# Substitutions in a minibinder against glutathione S-transferase

The target was a glutathione S-transferase from Pseudomonadota.

Target sequence: MMRLRYSPTSPFVRKVSVCALELELDTLIERIPTNPWDPASDIAVDNPLGRVPALTLDDGTLLYDSPVICEYLDSLAGSGRLFPVASVARWTALRRQALADGLLDTAITVFIEQVRRPQGLRWADWVEFQQTAVTRTLDALEGEAELLEIGAPTIGEIAIACALDWLVFRGVRPDWREQRPRLAAWHGEICQRPAFVVTVPREPS

Starting minibinder, 73 residues: EVELRPISDRQAEQIFRYVKQYREEGGNKDLDARFVRENGDHVLVVKRYDPDADAFVPVARYRYDGSGPVRRR

This is the structural model for those sequences.
Amino acid sequence: MMRLRYSPTSPFVRKVSVCALELELDTLIERIPTNPWDPASDIAVDNPLGRVPALTLDDGTLLYDSPVICEYLDSLAGSGRLFPVASVARWTALRRQALADGLLDTAITVFIEQVRRPQGLRWADWVEFQQTAVTRTLDALEGEAELLEIGAPTIGEIAIACALDWLVFRGVRPDWREQRPRLAAWHGEICQRPAFVVTVPREPS
Amino acid sequence: EVELRPISDRQAEQIFRYVKQYREEGGNKDLDARFVRENGDHVLVVKRYDPDADAFVPVARYRYDGSGPVRRR
Repeated sequence: MMRLRYSPTSPFVRKVSVCALELELDTLIERIPTNPWDPASDIAVDNPLGRVPALTLDDGTLLYDSPVICEYLDSLAGSGRLFPVASVARWTALRRQALADGLLDTAITVFIEQVRRPQGLRWADWVEFQQTAVTRTLDALEGEAELLEIGAPTIGEIAIACALDWLVFRGVRPDWREQRPRLAAWHGEICQRPAFVVTVPREPS
Repeated sequence: EVELRPISDRQAEQIFRYVKQYREEGGNKDLDARFVRENGDHVLVVKRYDPDADAFVPVARYRYDGSGPVRRR
């Protein structure tokens, strides 16, 4: 059984979980709860960057980060399902994942400034710079929302949906749906898929 | 009010197992899933605890065929 270093609040872990469920591979994965912020954590054994997700294969092979893990899972299902093999479709899916993951990295910077950095040490201009990039990205996604798949999502759609939910979950952009009706309509439909329903982020109880 | 959506028997089993593992291994008890019969249909109901209602409320309903192997619990 493959072992996944897992956190219920990580959007990158959620992306892996959605992929595994969409590919019907979840039964091959054991989840190992891991808090990468805990200095007592041994996460660095499985990923030198100390991050989740990290996947350990049955033979001890370590895979990270989430894009590598997701493409590996797609290969177990025969390839081409979530990661198209056709030229334009493939690069579109990969670009969309890269945009969504970059959106998450930008949003995480905002979250850390707002929540973890002591108030007197916060860099307001840096937060504004990052929020401007979030706005541009959301507007770009609104502009292509009619091209996003619902019935046969690729890794691009999965990553975008996970990123949008995380923006709300952490309060970085809880109102992103305002002024973005096409993206909101698409998101409302794709999030009814079983894999998205059961992976909505939440704080541990 | 929650739309009934089709899924395969294999998807129904996987989602049920995921939710049960999530509750048991994650320690998080605010999500639940049940196999039920509704008006002759085989349905997987997914519920989430709603703190405003102080109750588990349905968040998704999925109809499956029921002719394949669907493991209970």

Every structure and effect here was computed rather than measured, resting on a prediction model's rating of the interface.

## The helix and its flanking loops

Round 1 made Q11L and G26Q, at opposite ends of the binder's helix. Q11 had only grazed target E24, and G26 had no consistent contact. Predicted binding improved, and this variant became the incumbent, the design on which further substitutions were made. L11 lay against target P194 and Q26 against target Y6. Binder S8 and Q14 gained hydrogen bonds to target E24, while Q14 left target L21 for T27. Both new side chains may have helped by covering ring surfaces, but their contributions could not be separated.

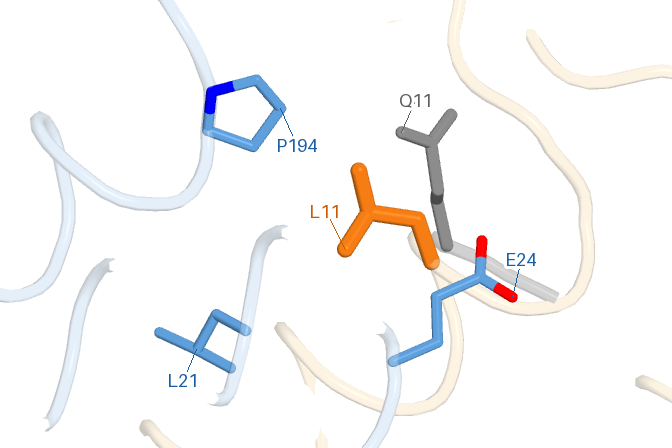
Q11L beside target L21, E24 and P194, with the old side chain gray, the new one orange and target residues blue. These views use one predicted model apiece and draw its polar contacts as dashes; only those that persist from model to model count as bonds in the text.

Round 2 combined R10A and Y18F on the helix. R10 had formed a salt bridge with target E24, and Y18 had nestled among target L21, R31, V198 and T199. By the model, the variant was far less likely to bind than the incumbent. A10 made no lasting contact, and F18 kept only target V198. Phenylalanine is tyrosine without its hydroxyl, so that group may have helped seat the ring, although the lost salt bridge was another possible cause.

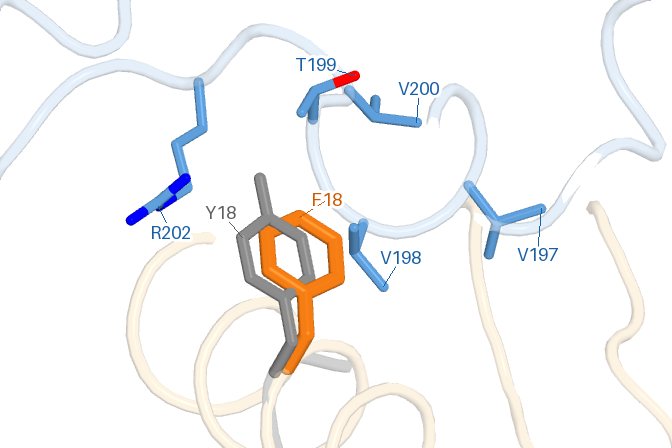
Y18F near target V197, V198, T199, V200 and R202, with the old binder laid onto the new pose.

Round 3 introduced two aromatic residues, E25W late in the helix and D30Y in the following loop. E25 had brushed target R31 and P33, while D30 had paired its charge with target R202. Predicted binding was essentially unchanged, and the incumbent stayed. W25 spread over target Y6, R31 and P33, and Y30 lay against target R202 with a hydrogen bond to the V200 backbone. Binder Q26 moved from target Y6 to P204. The added packing may simply have offset the contacts it replaced.

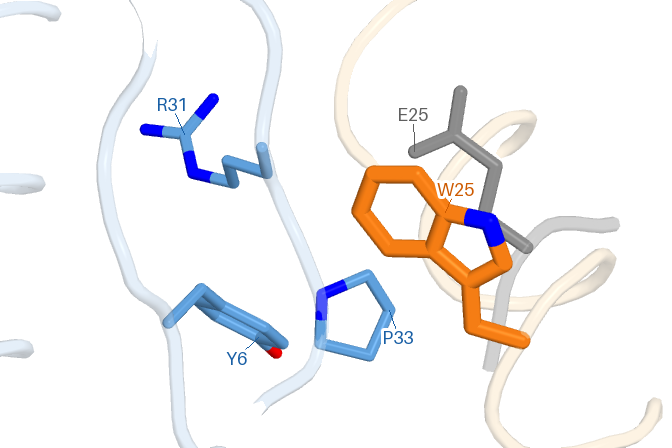
E25W with target Y6, R31 and P33.

Round 4 altered two neighbors in the middle of the helix, with R17Y and Y18K. R17 had rested on target T27, and Y18 on the patch around target L21 and V198. The pair was expected to hurt badly and was dropped. Y17 found no steady partner. K18 formed a salt bridge with target D26 but also sat near the positive charge of target R31. A flexible, charged chain probably made a poor replacement for a broad ring, though Y17 may have shared the blame.

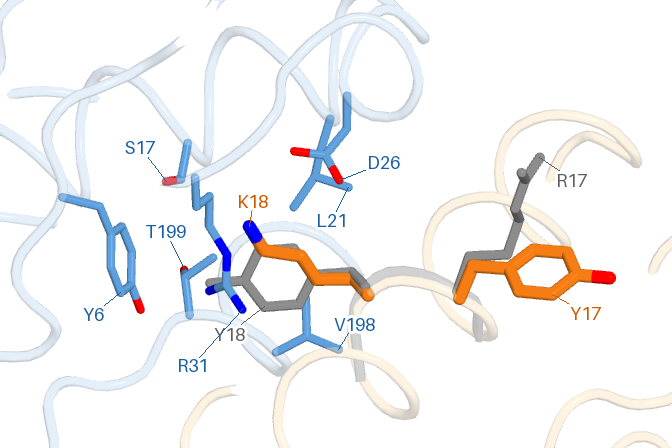
Y18K and R17Y, with target residues including L21, D26, R31 and V198.

Round 5 tested I15L alone. This helix isoleucine had fitted against the nonpolar target residues L21, P194 and V198. The variant was about as likely to bind as the incumbent, by the model, and was not kept. L15 held target P194 and V198 but lost L21. Some packing by binder I7, Y18 and Q26 also disappeared, while binder R17 gained polar contacts with target D26 and I29. Leucine has the same size as isoleucine with different branching, which apparently sufficed here.

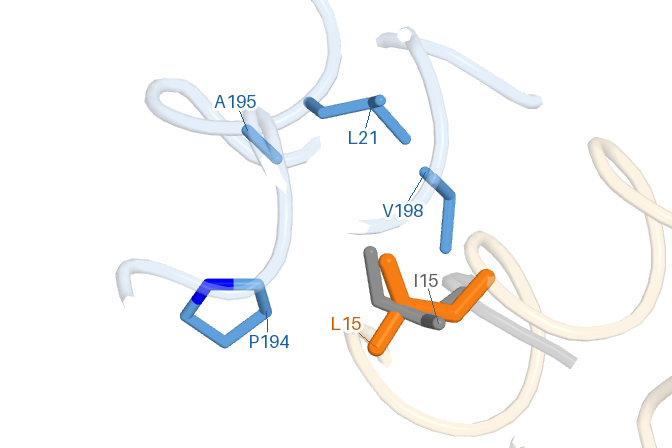
I15L among target L21, P194, A195 and V198.

Round 6 repeated I15L and added S8Q in the loop before the helix, where S8 had hydrogen-bonded to target E24. Predicted binding was greatly reduced. L15 again touched target P194 and V198, but Q8 scarcely reached target E24. Binder Q14 lost its bond to that residue's backbone, and binder V46 and A60 came away from target V198 and V197, respectively. Since I15L alone had been tolerated, the likely cause was the longer side chain at position 8, by itself or together with the leucine.

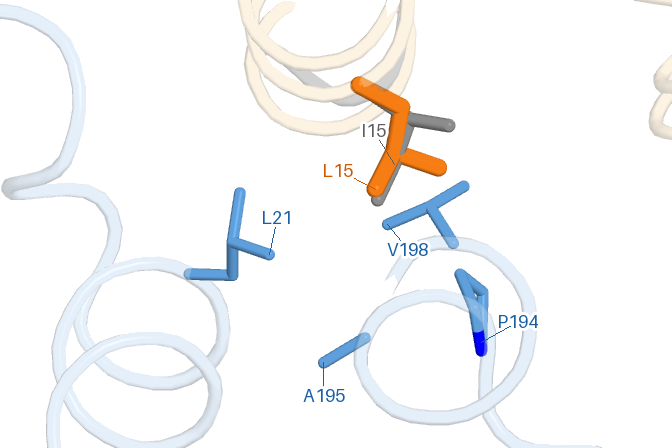
I15L in the variant also carrying S8Q, with target L21, P194, A195 and V198.

Round 7 paired R5N, in the same loop, with Y18H. R5 had made a salt bridge to target E189 and leaned on Q192, while Y18 had spanned target L21, R31, V198 and T199. This variant was far inferior by the score. The model could not place the binder with confidence, so no new contacts could be read. Losing a charge pair while shrinking the ring plausibly weakened two attachment points at once.

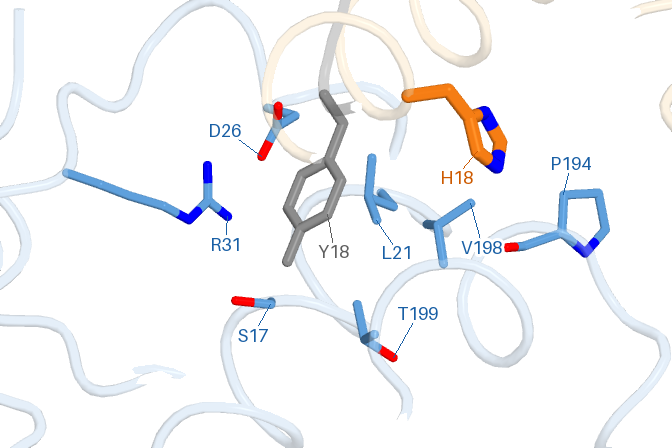
Y18H laid onto the earlier design's pose, with target residues including L21, D26, R31 and V198.

Round 8 made Y18T and E25I, replacing the same tyrosine and the glutamate that had skimmed target R31 and P33. The model judged binding much less likely. T18 hydrogen-bonded to target D26, and I25 touched target Y6 and P33. Other contacts appeared along the helix, but binder I15 lost target L21 and binder V46 lost target V198. Phenylalanine, lysine, histidine and threonine at position 18 had now all accompanied large predicted losses. That pattern suggested a need for tyrosine's full shape, although each variant had carried a second substitution.

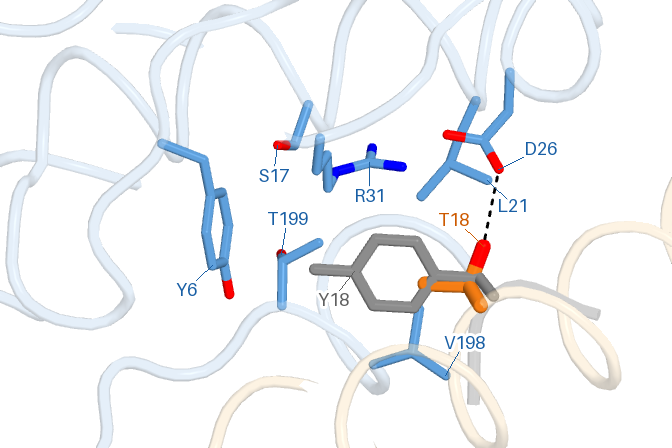
Y18T, with target residues including L21, D26, R31, V198 and T199.

## Charged side chains along the helix and beyond

Round 9 shortened a single helix residue with R17S. The arginine had lain against target T27. Predicted binding stayed level, so the incumbent was retained. S17 hardly reached T27, while binder Q14 gained a hydrogen bond to that target residue and lost one to target E24. Binder Q21 also bonded to the backbone of target R31. The arginine's packing appeared to be minor or easily compensated.

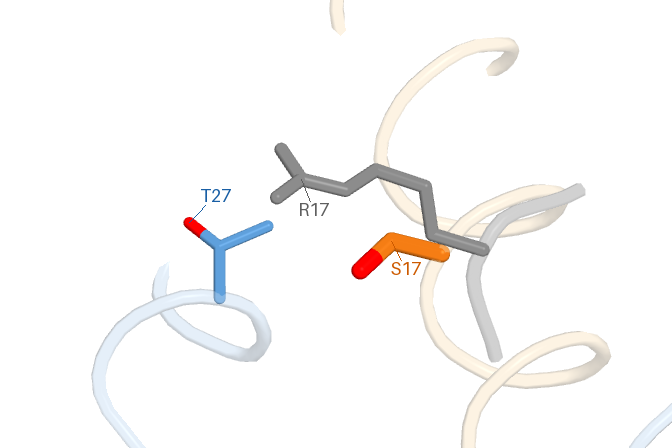
R17S next to target T27.

Round 10 removed a charge with E25Q, where the glutamate had lightly touched target R31 and P33. The substitution was expected neither to help nor to hurt and was left behind. Q25 hydrogen-bonded to the backbone of target R31 and rested on P33. An amide can donate a hydrogen bond where a carboxylate cannot, but such a bond may add little when it replaces one with water.

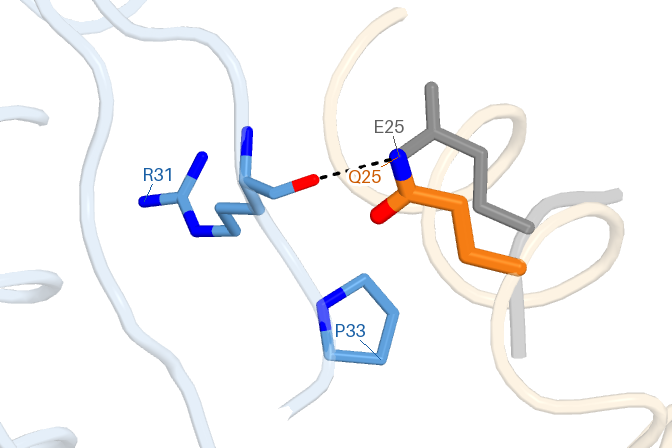
E25Q alongside target R31 and P33.

Round 11 combined R10E on the helix with D30T in the loop after it. The old residues had formed salt bridges with target E24 and R202, respectively. Predicted binding was about the same, and the incumbent stood. Both bridges vanished, leaving only glancing contacts, so neither seemed essential. Because position 10 tolerated even a reversed charge, Y18F became the likelier cause of the loss in round 2.

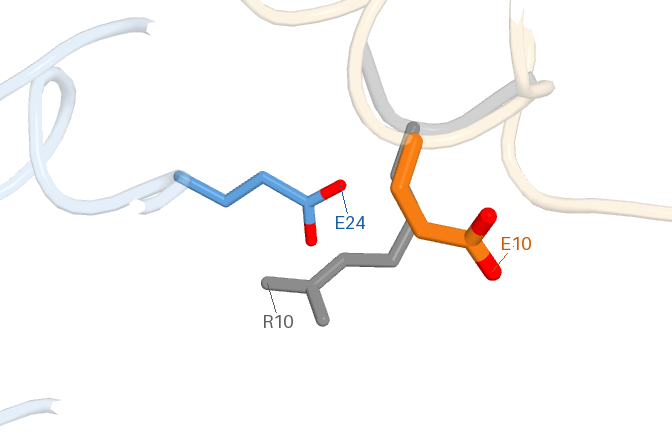
R10E opposite target E24.

Round 12 made R72L in the binder's tail, where the arginine had no regular contact with the target. Predicted binding was sharply reduced, and the substitution was discarded. The model gave no reliable placement for the complex, and the contacts did not explain the result. An indirect effect on the binder's fold or overall charge was possible.

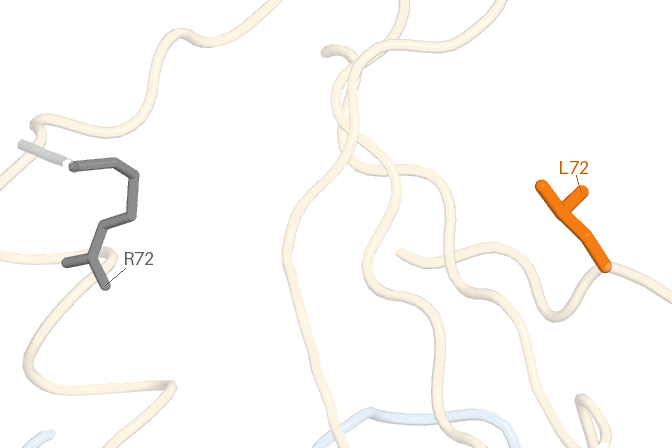
R72L laid onto the earlier design's pose, with no target residue close enough to be drawn.

## The two ends of the helix

Round 13 introduced Y22Q toward the helix's far end, where the tyrosine had hydrogen-bonded to target R202. Predicted binding improved greatly, and the variant became the incumbent, carrying Q11L and G26Q with it. Q22 hydrogen-bonded to target Y6. Binder Q26 gained a bond to the backbone of target R31 and used its own backbone to bond with target R202, which lost its salt bridge to binder D30. The slimmer glutamine probably let this end of the helix settle into a better hydrogen-bonding arrangement. As the only substitution, Y22Q could take the credit, though its benefit may have depended on Q26 being present.

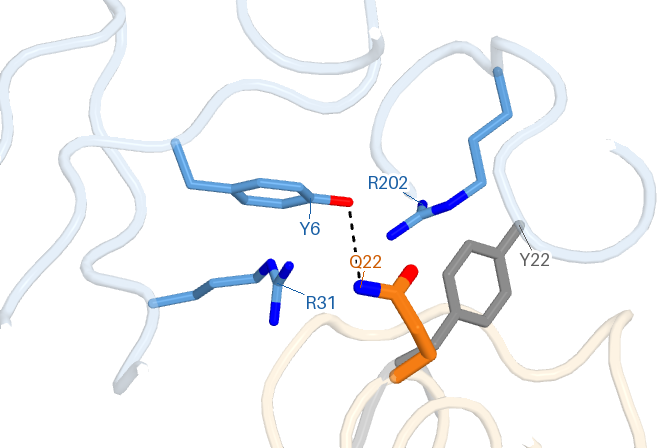
Y22Q with target Y6, R31 and R202.

Round 14 placed L11R near the start of the helix. In the new incumbent, L11 had only fleeting contact with target L21, E24 and P194. The two designs were comparable by the score, and leucine stayed. R11 formed salt bridges with target E22 and E24 and bonded to the backbone of L21 and E22. However, it also approached the like charge of target R81, and binder Q14 traded its bonds to the target backbone at E24 and D26 for one at L21. These gains and costs may have cancelled.

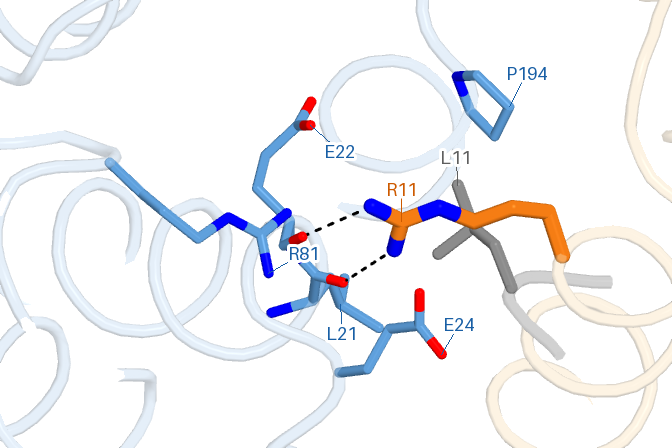
L11R amid target L21, E22, E24, R81 and P194.

## The third strand and the loop after the helix

Round 15 made A60S in the binder's third strand, where alanine had sat against target V197. The model found binding no more or less likely, and alanine was kept. S60 made the same contact, presumably because serine was small enough to fit, and its hydroxyl found no target partner.

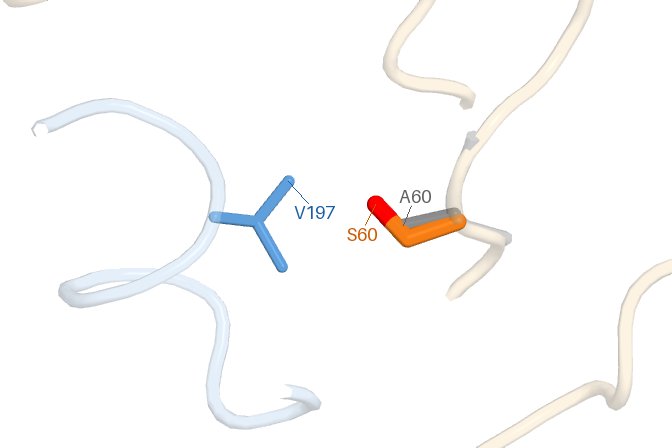
A60S against target V197.

Round 16 tried G27E just beyond the helix, where glycine had made faint contact with target R202 and S205. Predicted binding showed no real change, leaving the incumbent in place. E27 hydrogen-bonded to target S205 through its own backbone, and binder R17 slipped off target T27. The new carboxylate made no salt bridge, which may explain why it added nothing.

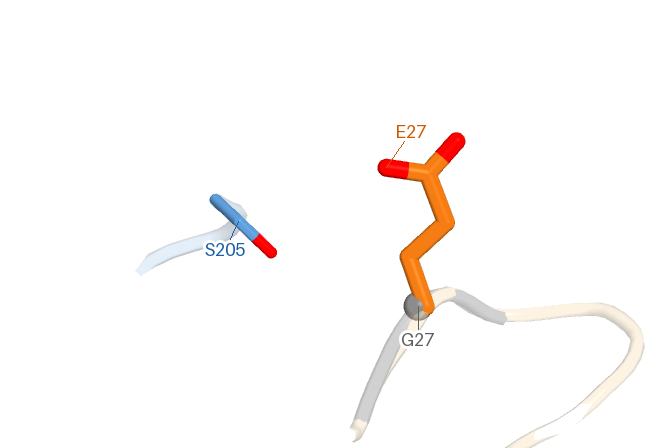
G27E near target S205.

## What the target wants from a binder

The best design overall was the round 13 variant, with Q11L, Y22Q and G26Q. Its interface was confidently modelled, and its predicted binding was much improved over the start.

Final sequence: EVELRPISDRLAEQIFRYVKQQREEQGNKDLDARFVRENGDHVLVVKRYDPDADAFVPVARYRYDGSGPVRRR

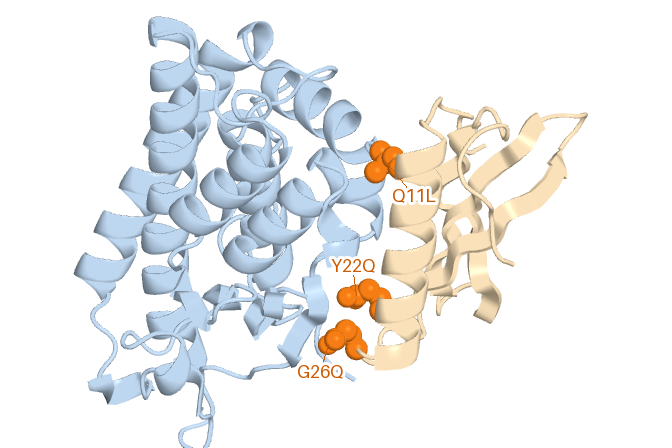
The whole final complex, with the target pale blue, the binder pale orange and side chains that differ from the start as orange spheres.

The predictions favored a binder that covered the target's nonpolar surface at L21, P194, V197 and V198. Binder I15, Y18 and V19 did so from the helix, supported by I7, L31, V46, A60 and Y62. Tyrosine was the preferred residue at 18, on the evidence of paired substitutions. Position 15 accepted isoleucine or leucine when nothing else changed, and position 60 accepted the small side chains of alanine and serine.

Around that center, the predictions favored neutral hydrogen-bonding residues, most clearly glutamine at 22 facing target Y6, alongside glutamine at 26 facing target R31 and R202. Binder Q14, R48 and Y62 bonded to the target's backbone, though they were never varied. Positions 10, 11, 17, 25, 27 and 30 each tolerated at least one replacement, and extra salt bridges or aromatic bulk there brought no predicted gain.

The predictions argued against replacing binder Y18, combining S8Q with I15L, or making R72L despite its distance from the target. Binder R5 was also safest left alone, since its only substitution came in a pair with a large predicted loss.